User: The target is a DUF6932 family protein from Marinomonas.

Target sequence: MSQKETFEPLYNGGFHVKTLGQIKSELVDAFPLSQTRLILFNKFSLFLDHLINKLHVKPDTIWIDGSYTTVKENPADIDILVVFDKDSANAMSQNNQKDLKQLIANKGFSSLYSCDVYWVSKGDQEMMSYWRGWYGFDRKDNAKGIIKLTMEEPV

Starting minibinder: QKESKKEILLRYMLKLRRDKRRGRKTGVSPELVAEASAIADQLTIDENLEIEAEAIKEVREEERQ

All structures and binding effects here are predicted from modelled interfaces, not measured.

Does binder Leu9 to Trp push predicted affinity up or down?

Reply: Down, sharply. Leu9 only grazes target Ala105. Trp packs against it, but binder Tyr12 loses its hydrogen bond to target Asn106, so the bulk may disturb its neighbour.

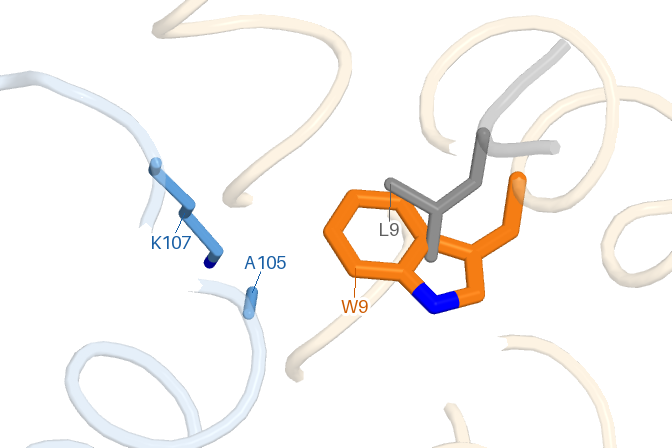
Leu9 to Trp by target Ala105 and Lys107, with old side chain gray, new orange and target residues blue. Throughout, dashed lines are the polar contacts of just the one model drawn; the text goes by what most predictions agree on, which may be fewer bonds.

User: Is the Asp46 to Met mutant predicted to bind better or worse?

Reply: Better, making it the best design so far. In the third helix, Asp46 forms a salt bridge with target Lys86 and a hydrogen bond with Asn90. Met gives these up and packs on target Phe84 and Lys86, suggesting this patch prefers nonpolar contact.

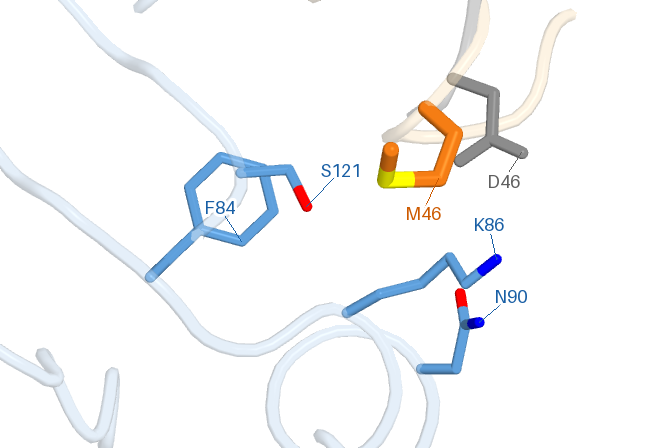
Asp46 to Met beside target Phe84, Lys86 and Asn90.

User: Ala40 to Gly: keep, cut or indifferent?

Reply: Cut; predicted binding worsens greatly. Ala40 brushes target Lys101, Gln102 and Ala105. Gly gains a backbone hydrogen bond to Lys101, but binder Ser37 loses one to target Gln102. Glycine may loosen the second helix.

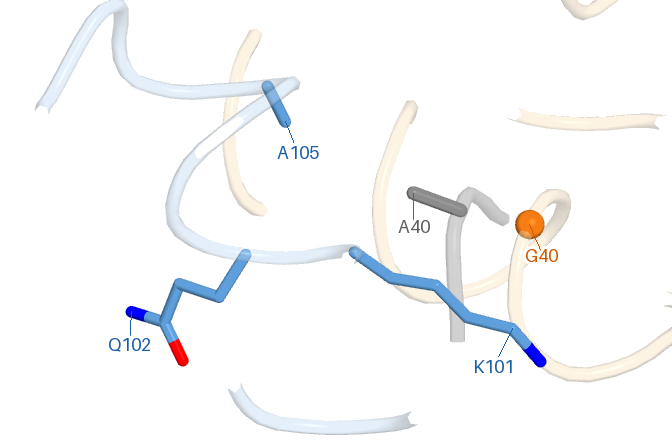
Ala40 to Gly near target Lys101, Gln102 and Ala105.

User: Claim: Arg17 to Glu with Arg64 to Glu improves predicted binding. Agree?

Reply: Disagree; it is predicted to be far worse. Glu17 forms a salt bridge with target Lys107 but loses arginine's hydrogen bond to the backbone of target Ile104. Glu64 hardly reaches target Trp134, where Arg64 packs. Either could be responsible.

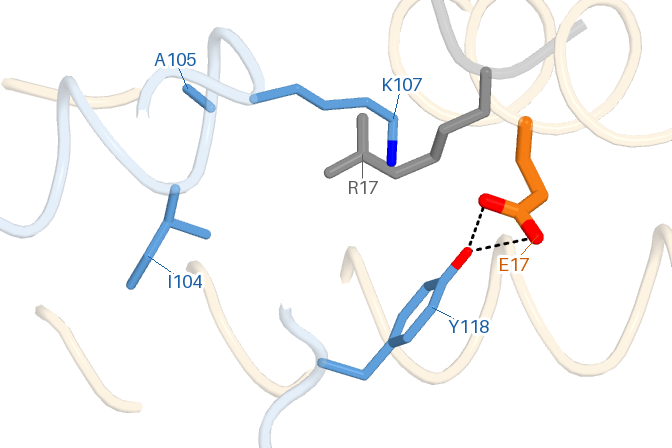
Arg17 to Glu near target Ile104, Lys107 and Tyr118.

User: Should Leu43 to Val with Glu52 to Tyr go into affinity maturation?

Reply: No; predicted binding falls steeply. Val43 keeps the loop's backbone hydrogen bond to target Lys101, and Tyr52 extends from target Ile104 to Tyr118 and Trp119. These contacts don't explain the drop.

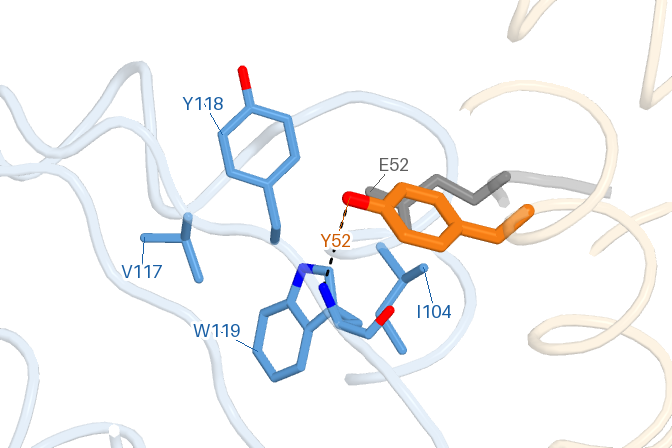
Glu52 to Tyr beside target Ile104, Tyr118 and Trp119.

User: Do Ser37 to Thr and Lys57 to Phe move predicted affinity up or down?

Reply: Far down. Thr37 loses serine's hydrogen bonds to target Gln102. Phe57 still packs on target Met127 and Tyr130 but cannot keep lysine's salt bridge to Glu126. Both polar losses may matter.

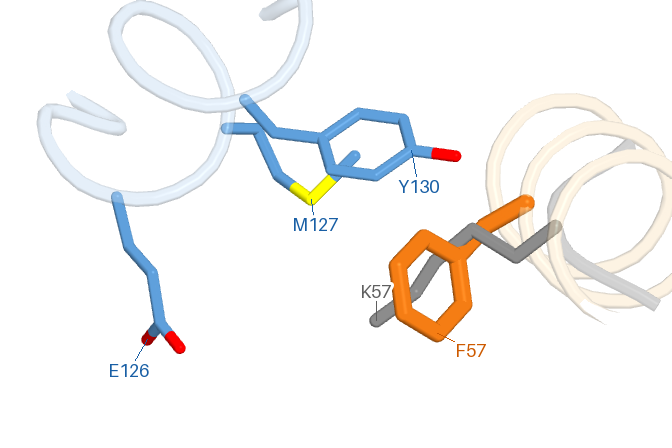
Lys57 to Phe beside target Glu126, Met127 and Tyr130.

User: Would Ala40 to Thr bind better or worse in the model?

Reply: Neither; about the same, so it isn't carried forward. Thr packs more fully than Ala on target Lys101 and Gln102, perhaps offset by binder Tyr12 leaving target Asn106.

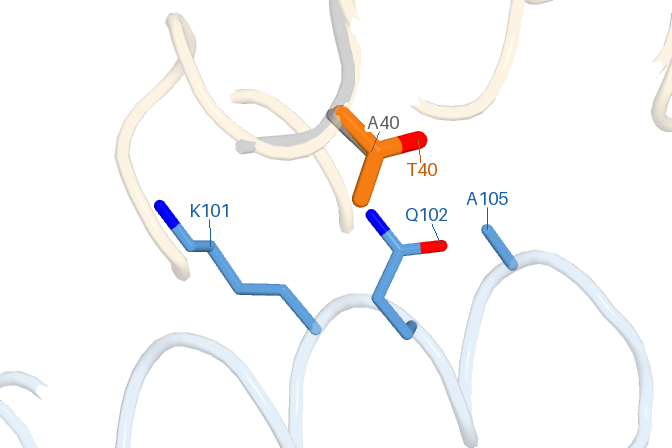
Ala40 to Thr near target Lys101, Gln102 and Ala105.

User: Your call on Thr44 to Asp with Lys57 to Trp?

Reply: Cut; predicted binding is much weaker. The mutant has no reliable placement, so its contacts are unknown. Thr44 only skims target Lys101, while Trp57 cannot supply lysine's charge to target Glu126, a possible cause.

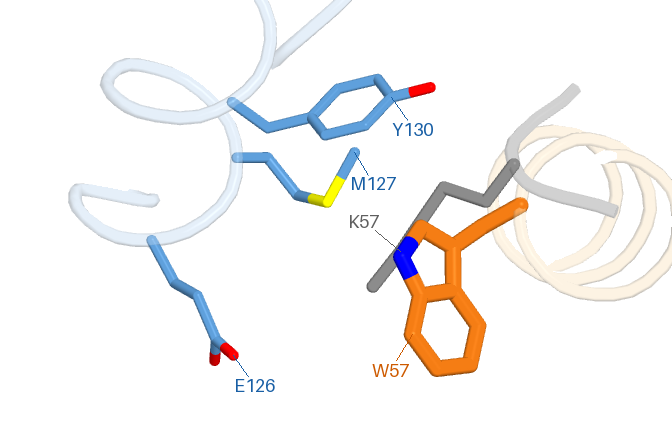
Lys57 to Trp with target Glu126, Met127 and Tyr130.

User: Claim: Leu16 to Phe with Arg21 to Lys gives a better predicted binder. Agree?

Reply: Disagree; it is modelled as far worse. Position 16 shifts its packing from target Asn106 to Lys107, and neither residue at 21 makes lasting contact. Binder Tyr12 loses target Asn106 and binder Met13 loses target Ala105, so the ring may unsettle the first helix.

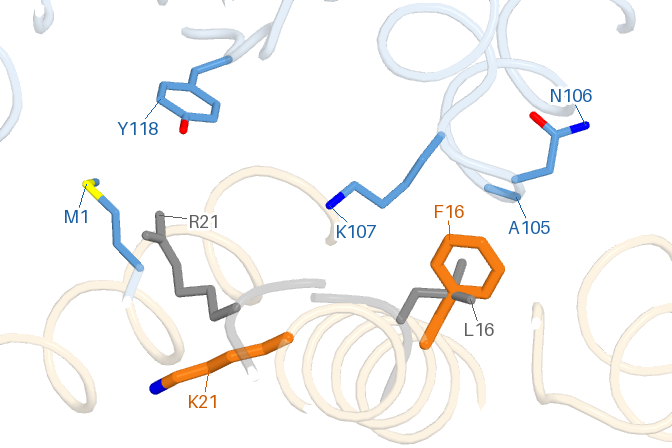
Leu16 to Phe and Arg21 to Lys, with target Ala105, Asn106, Lys107 and Tyr118.

User: Should Ala40 to Thr with Arg60 to Leu go into maturation?

Reply: Yes; predicted binding improves, and this becomes the best design so far. Thr40 packs on target Lys101 and Gln102. Arg60 hydrogen-bonds to target Tyr118 and lies against Tyr130 and Trp134, whereas Leu settles against Trp131 and Trp134. Since Thr40 alone is neutral, leucine's fit to this aromatic patch probably supplies the gain, possibly with Thr40's help.

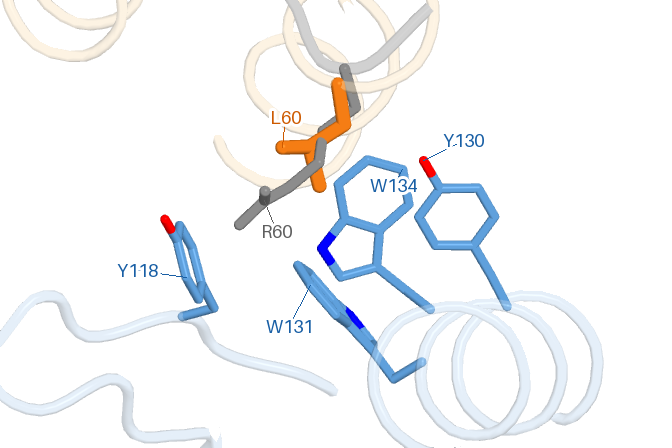
Arg60 to Leu among target Tyr118, Tyr130, Trp131 and Trp134.

User: Do Glu52 to Ser and Lys57 to Leu send predicted affinity up or down?

Reply: Steeply down, with no dependable bound arrangement. The mutations replace Glu52, which rests on target Ile104, and Lys57, which pairs with target Glu126. Every mutant lacking that lysine fares badly, though each carries a second mutation.

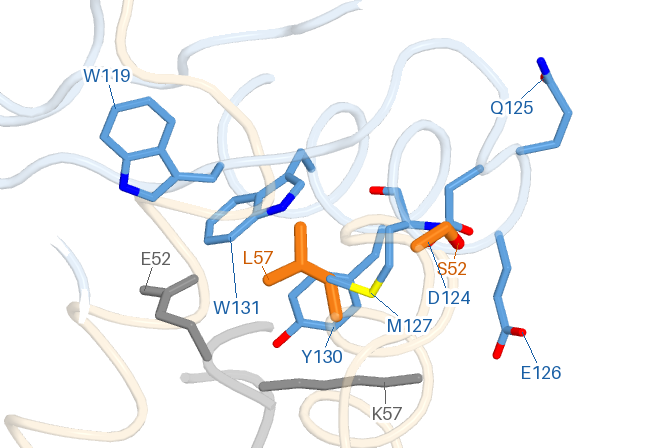
Glu52 to Ser and Lys57 to Leu, overlaid on the earlier pose, with target Trp119, Glu126 and Tyr130.

User: Is Arg17 to Glu with Ile45 to Leu predicted to bind better or worse?

Reply: Much worse. The binder shifts, and Glu17 makes no lasting contact, losing arginine's hydrogen bonds to the backbone of target Ile104 and Ala105. Leu45 keeps target Ala89 and Lys101 but trades Leu100 for Gln97 and Asn90. This mutant cannot separate the two effects.

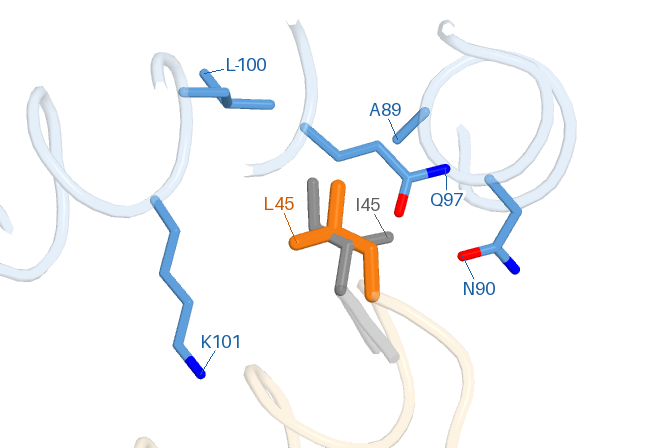
Ile45 to Leu near target Ala89, Asn90, Gln97, Leu100 and Lys101.

User: Asp41 to Trp: keep, cut or indifferent?

Reply: Cut; predicted binding collapses, and the model cannot place the binder with confidence. Asp41 forms a salt bridge with target Lys98 and hydrogen bonds with Lys101 and Gln102. A bulky, uncharged ring probably suits this polar site poorly.

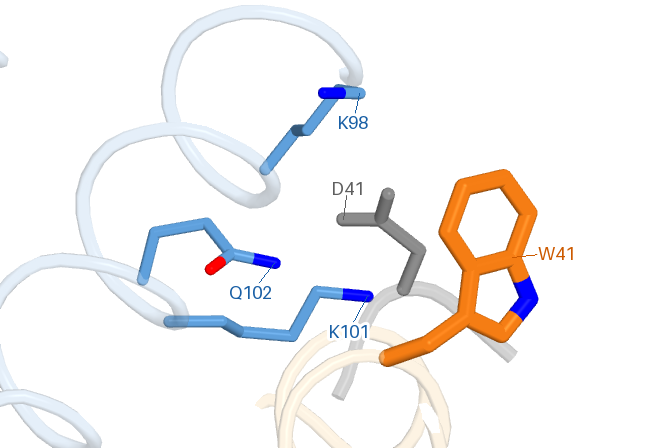
Asp41 to Trp, overlaid on the earlier pose, with target Lys98, Lys101 and Gln102.

User: Claim: Arg17 to Glu with Glu52 to His raises predicted affinity. Agree?

Reply: Disagree; the prediction is about equal, so neither is kept. Glu17 exchanges arginine's bonds to the target backbone for a salt bridge with Lys107 and a hydrogen bond with Tyr118. His52 keeps target Ile104 and adds Tyr118 and Trp119, which may compensate, although Tyr52 makes similar contacts in a poor mutant.

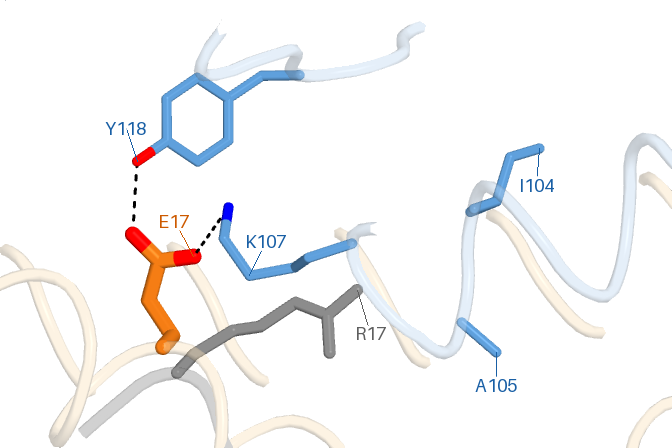
Arg17 to Glu with target Ile104, Ala105, Lys107 and Tyr118.

User: Should Arg17 to Glu alone go into maturation?

Reply: No; it badly undermines predicted binding. The binder shifts and Glu17 finds no stable partner. Arginine's hydrogen bonds to the target backbone seem to outweigh its unfavorable closeness to target Lys107. It also follows that His52 probably offsets this loss in the previous mutant.

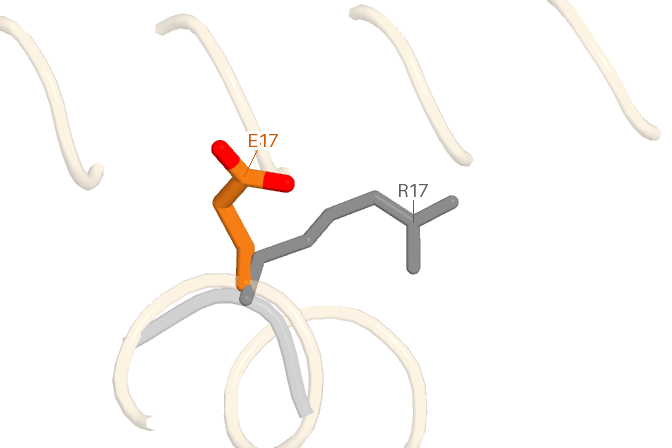
Arg17 to Glu, with the old binder overlaid on the new pose.

User: Do Met46 to Thr and Glu61 to Tyr push predicted affinity up or down?

Reply: Down, by a lot. The shorter Thr46 loses target Phe84 and scarcely meets Lys86. Tyr61 drops glutamate's hydrogen bond to target Tyr130. Either may contribute, and the first fits a need for nonpolar reach at 46.

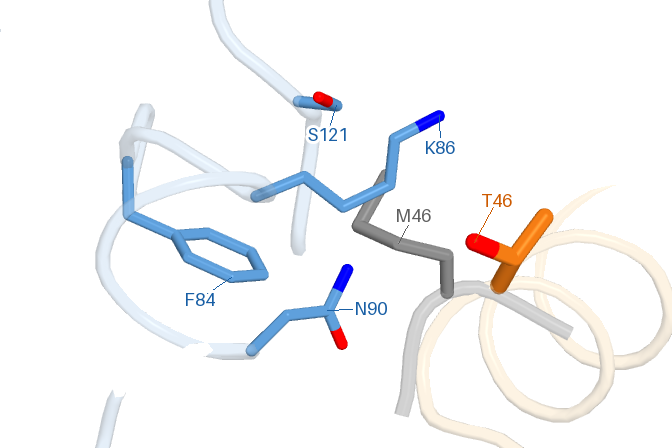
Met46 to Thr near target Phe84, Lys86 and Asn90.

User: Would Leu16 to Ile with Asn48 to Val bind better or worse in the model?

Reply: Better, so this is now the best design so far. Ile16 keeps target Asn106 and adds Lys107, while Val48 keeps target Lys101 and adds Ile104. Both extend packing with little added bulk, and neither can be credited alone.

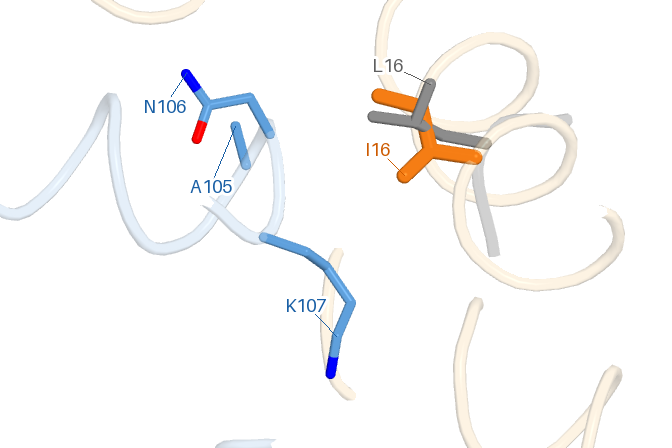
Leu16 to Ile beside target Ala105, Asn106 and Lys107.

User: Tyr12 to Asn with Glu52 to Asp: keep, cut or indifferent?

Reply: Cut; predicted binding worsens. Asn12 loses tyrosine's packing on target Ala105 and Asn106, while Asp52 still touches target Ile104. Binder Arg17 also loses its bonds to the target backbone, so weaker first-helix contact is a plausible cause.

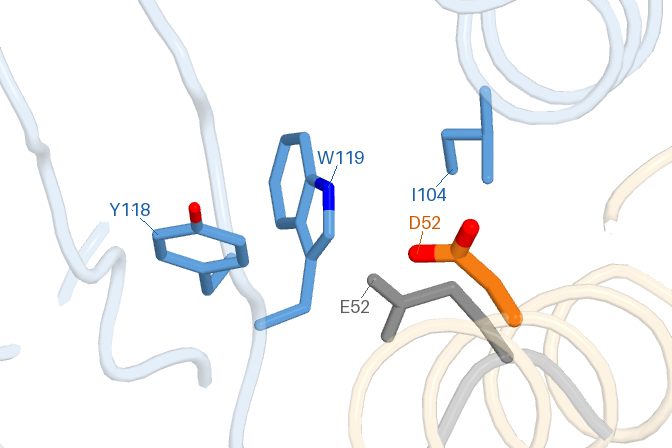
Glu52 to Asp near target Ile104, Tyr118 and Trp119.

User: Which design is best overall?

Reply: The one combining Leu16 to Ile, Ala40 to Thr, Asp46 to Met, Asn48 to Val and Arg60 to Leu. It is predicted to bind far better than the start, with a confidently modelled interface.

Final sequence: QKESKKEILLRYMLKIRRDKRRGRKTGVSPELVAEASAITDQLTIMEVLEIEAEAIKEVLEEERQ

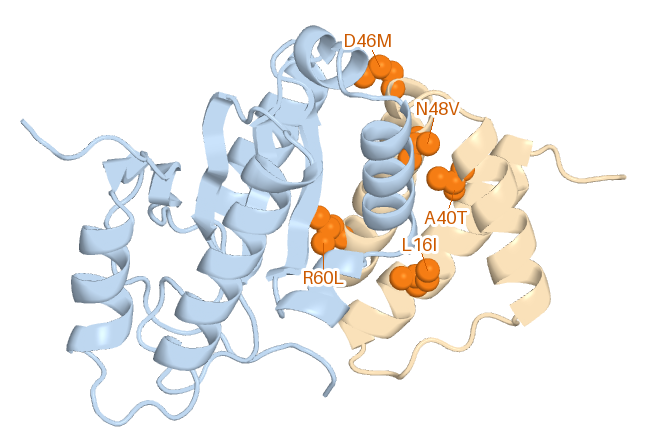
The final complex, target pale blue and binder pale orange, with mutated side chains as orange spheres.

User: What does this target want from a binder?

Reply: The predictions favor nonpolar packing from the third helix: a long side chain like Met46 on target Phe84 and Lys86, Val48 and Leu49 on target Ile104, and Ile56 and Leu60 on the aromatic patch around target Trp131. In the first helix, they favor Tyr12, Met13 and Ile16 along target Ala105 to Lys107.

They also favor keeping specific polar partners: binder Arg17 for the backbone of target Ile104 and Ala105, binder Asp41 for target Lys98 and Gln102, and, less certainly, binder Ser37 for target Gln102 and binder Lys57 for target Glu126.

They disfavor Trp at binder positions 9 and 41, Gly at 40, Glu at 17 on its own, and possibly Phe at 16. Extra contacts or a seemingly better charge match do not guarantee stronger predicted binding.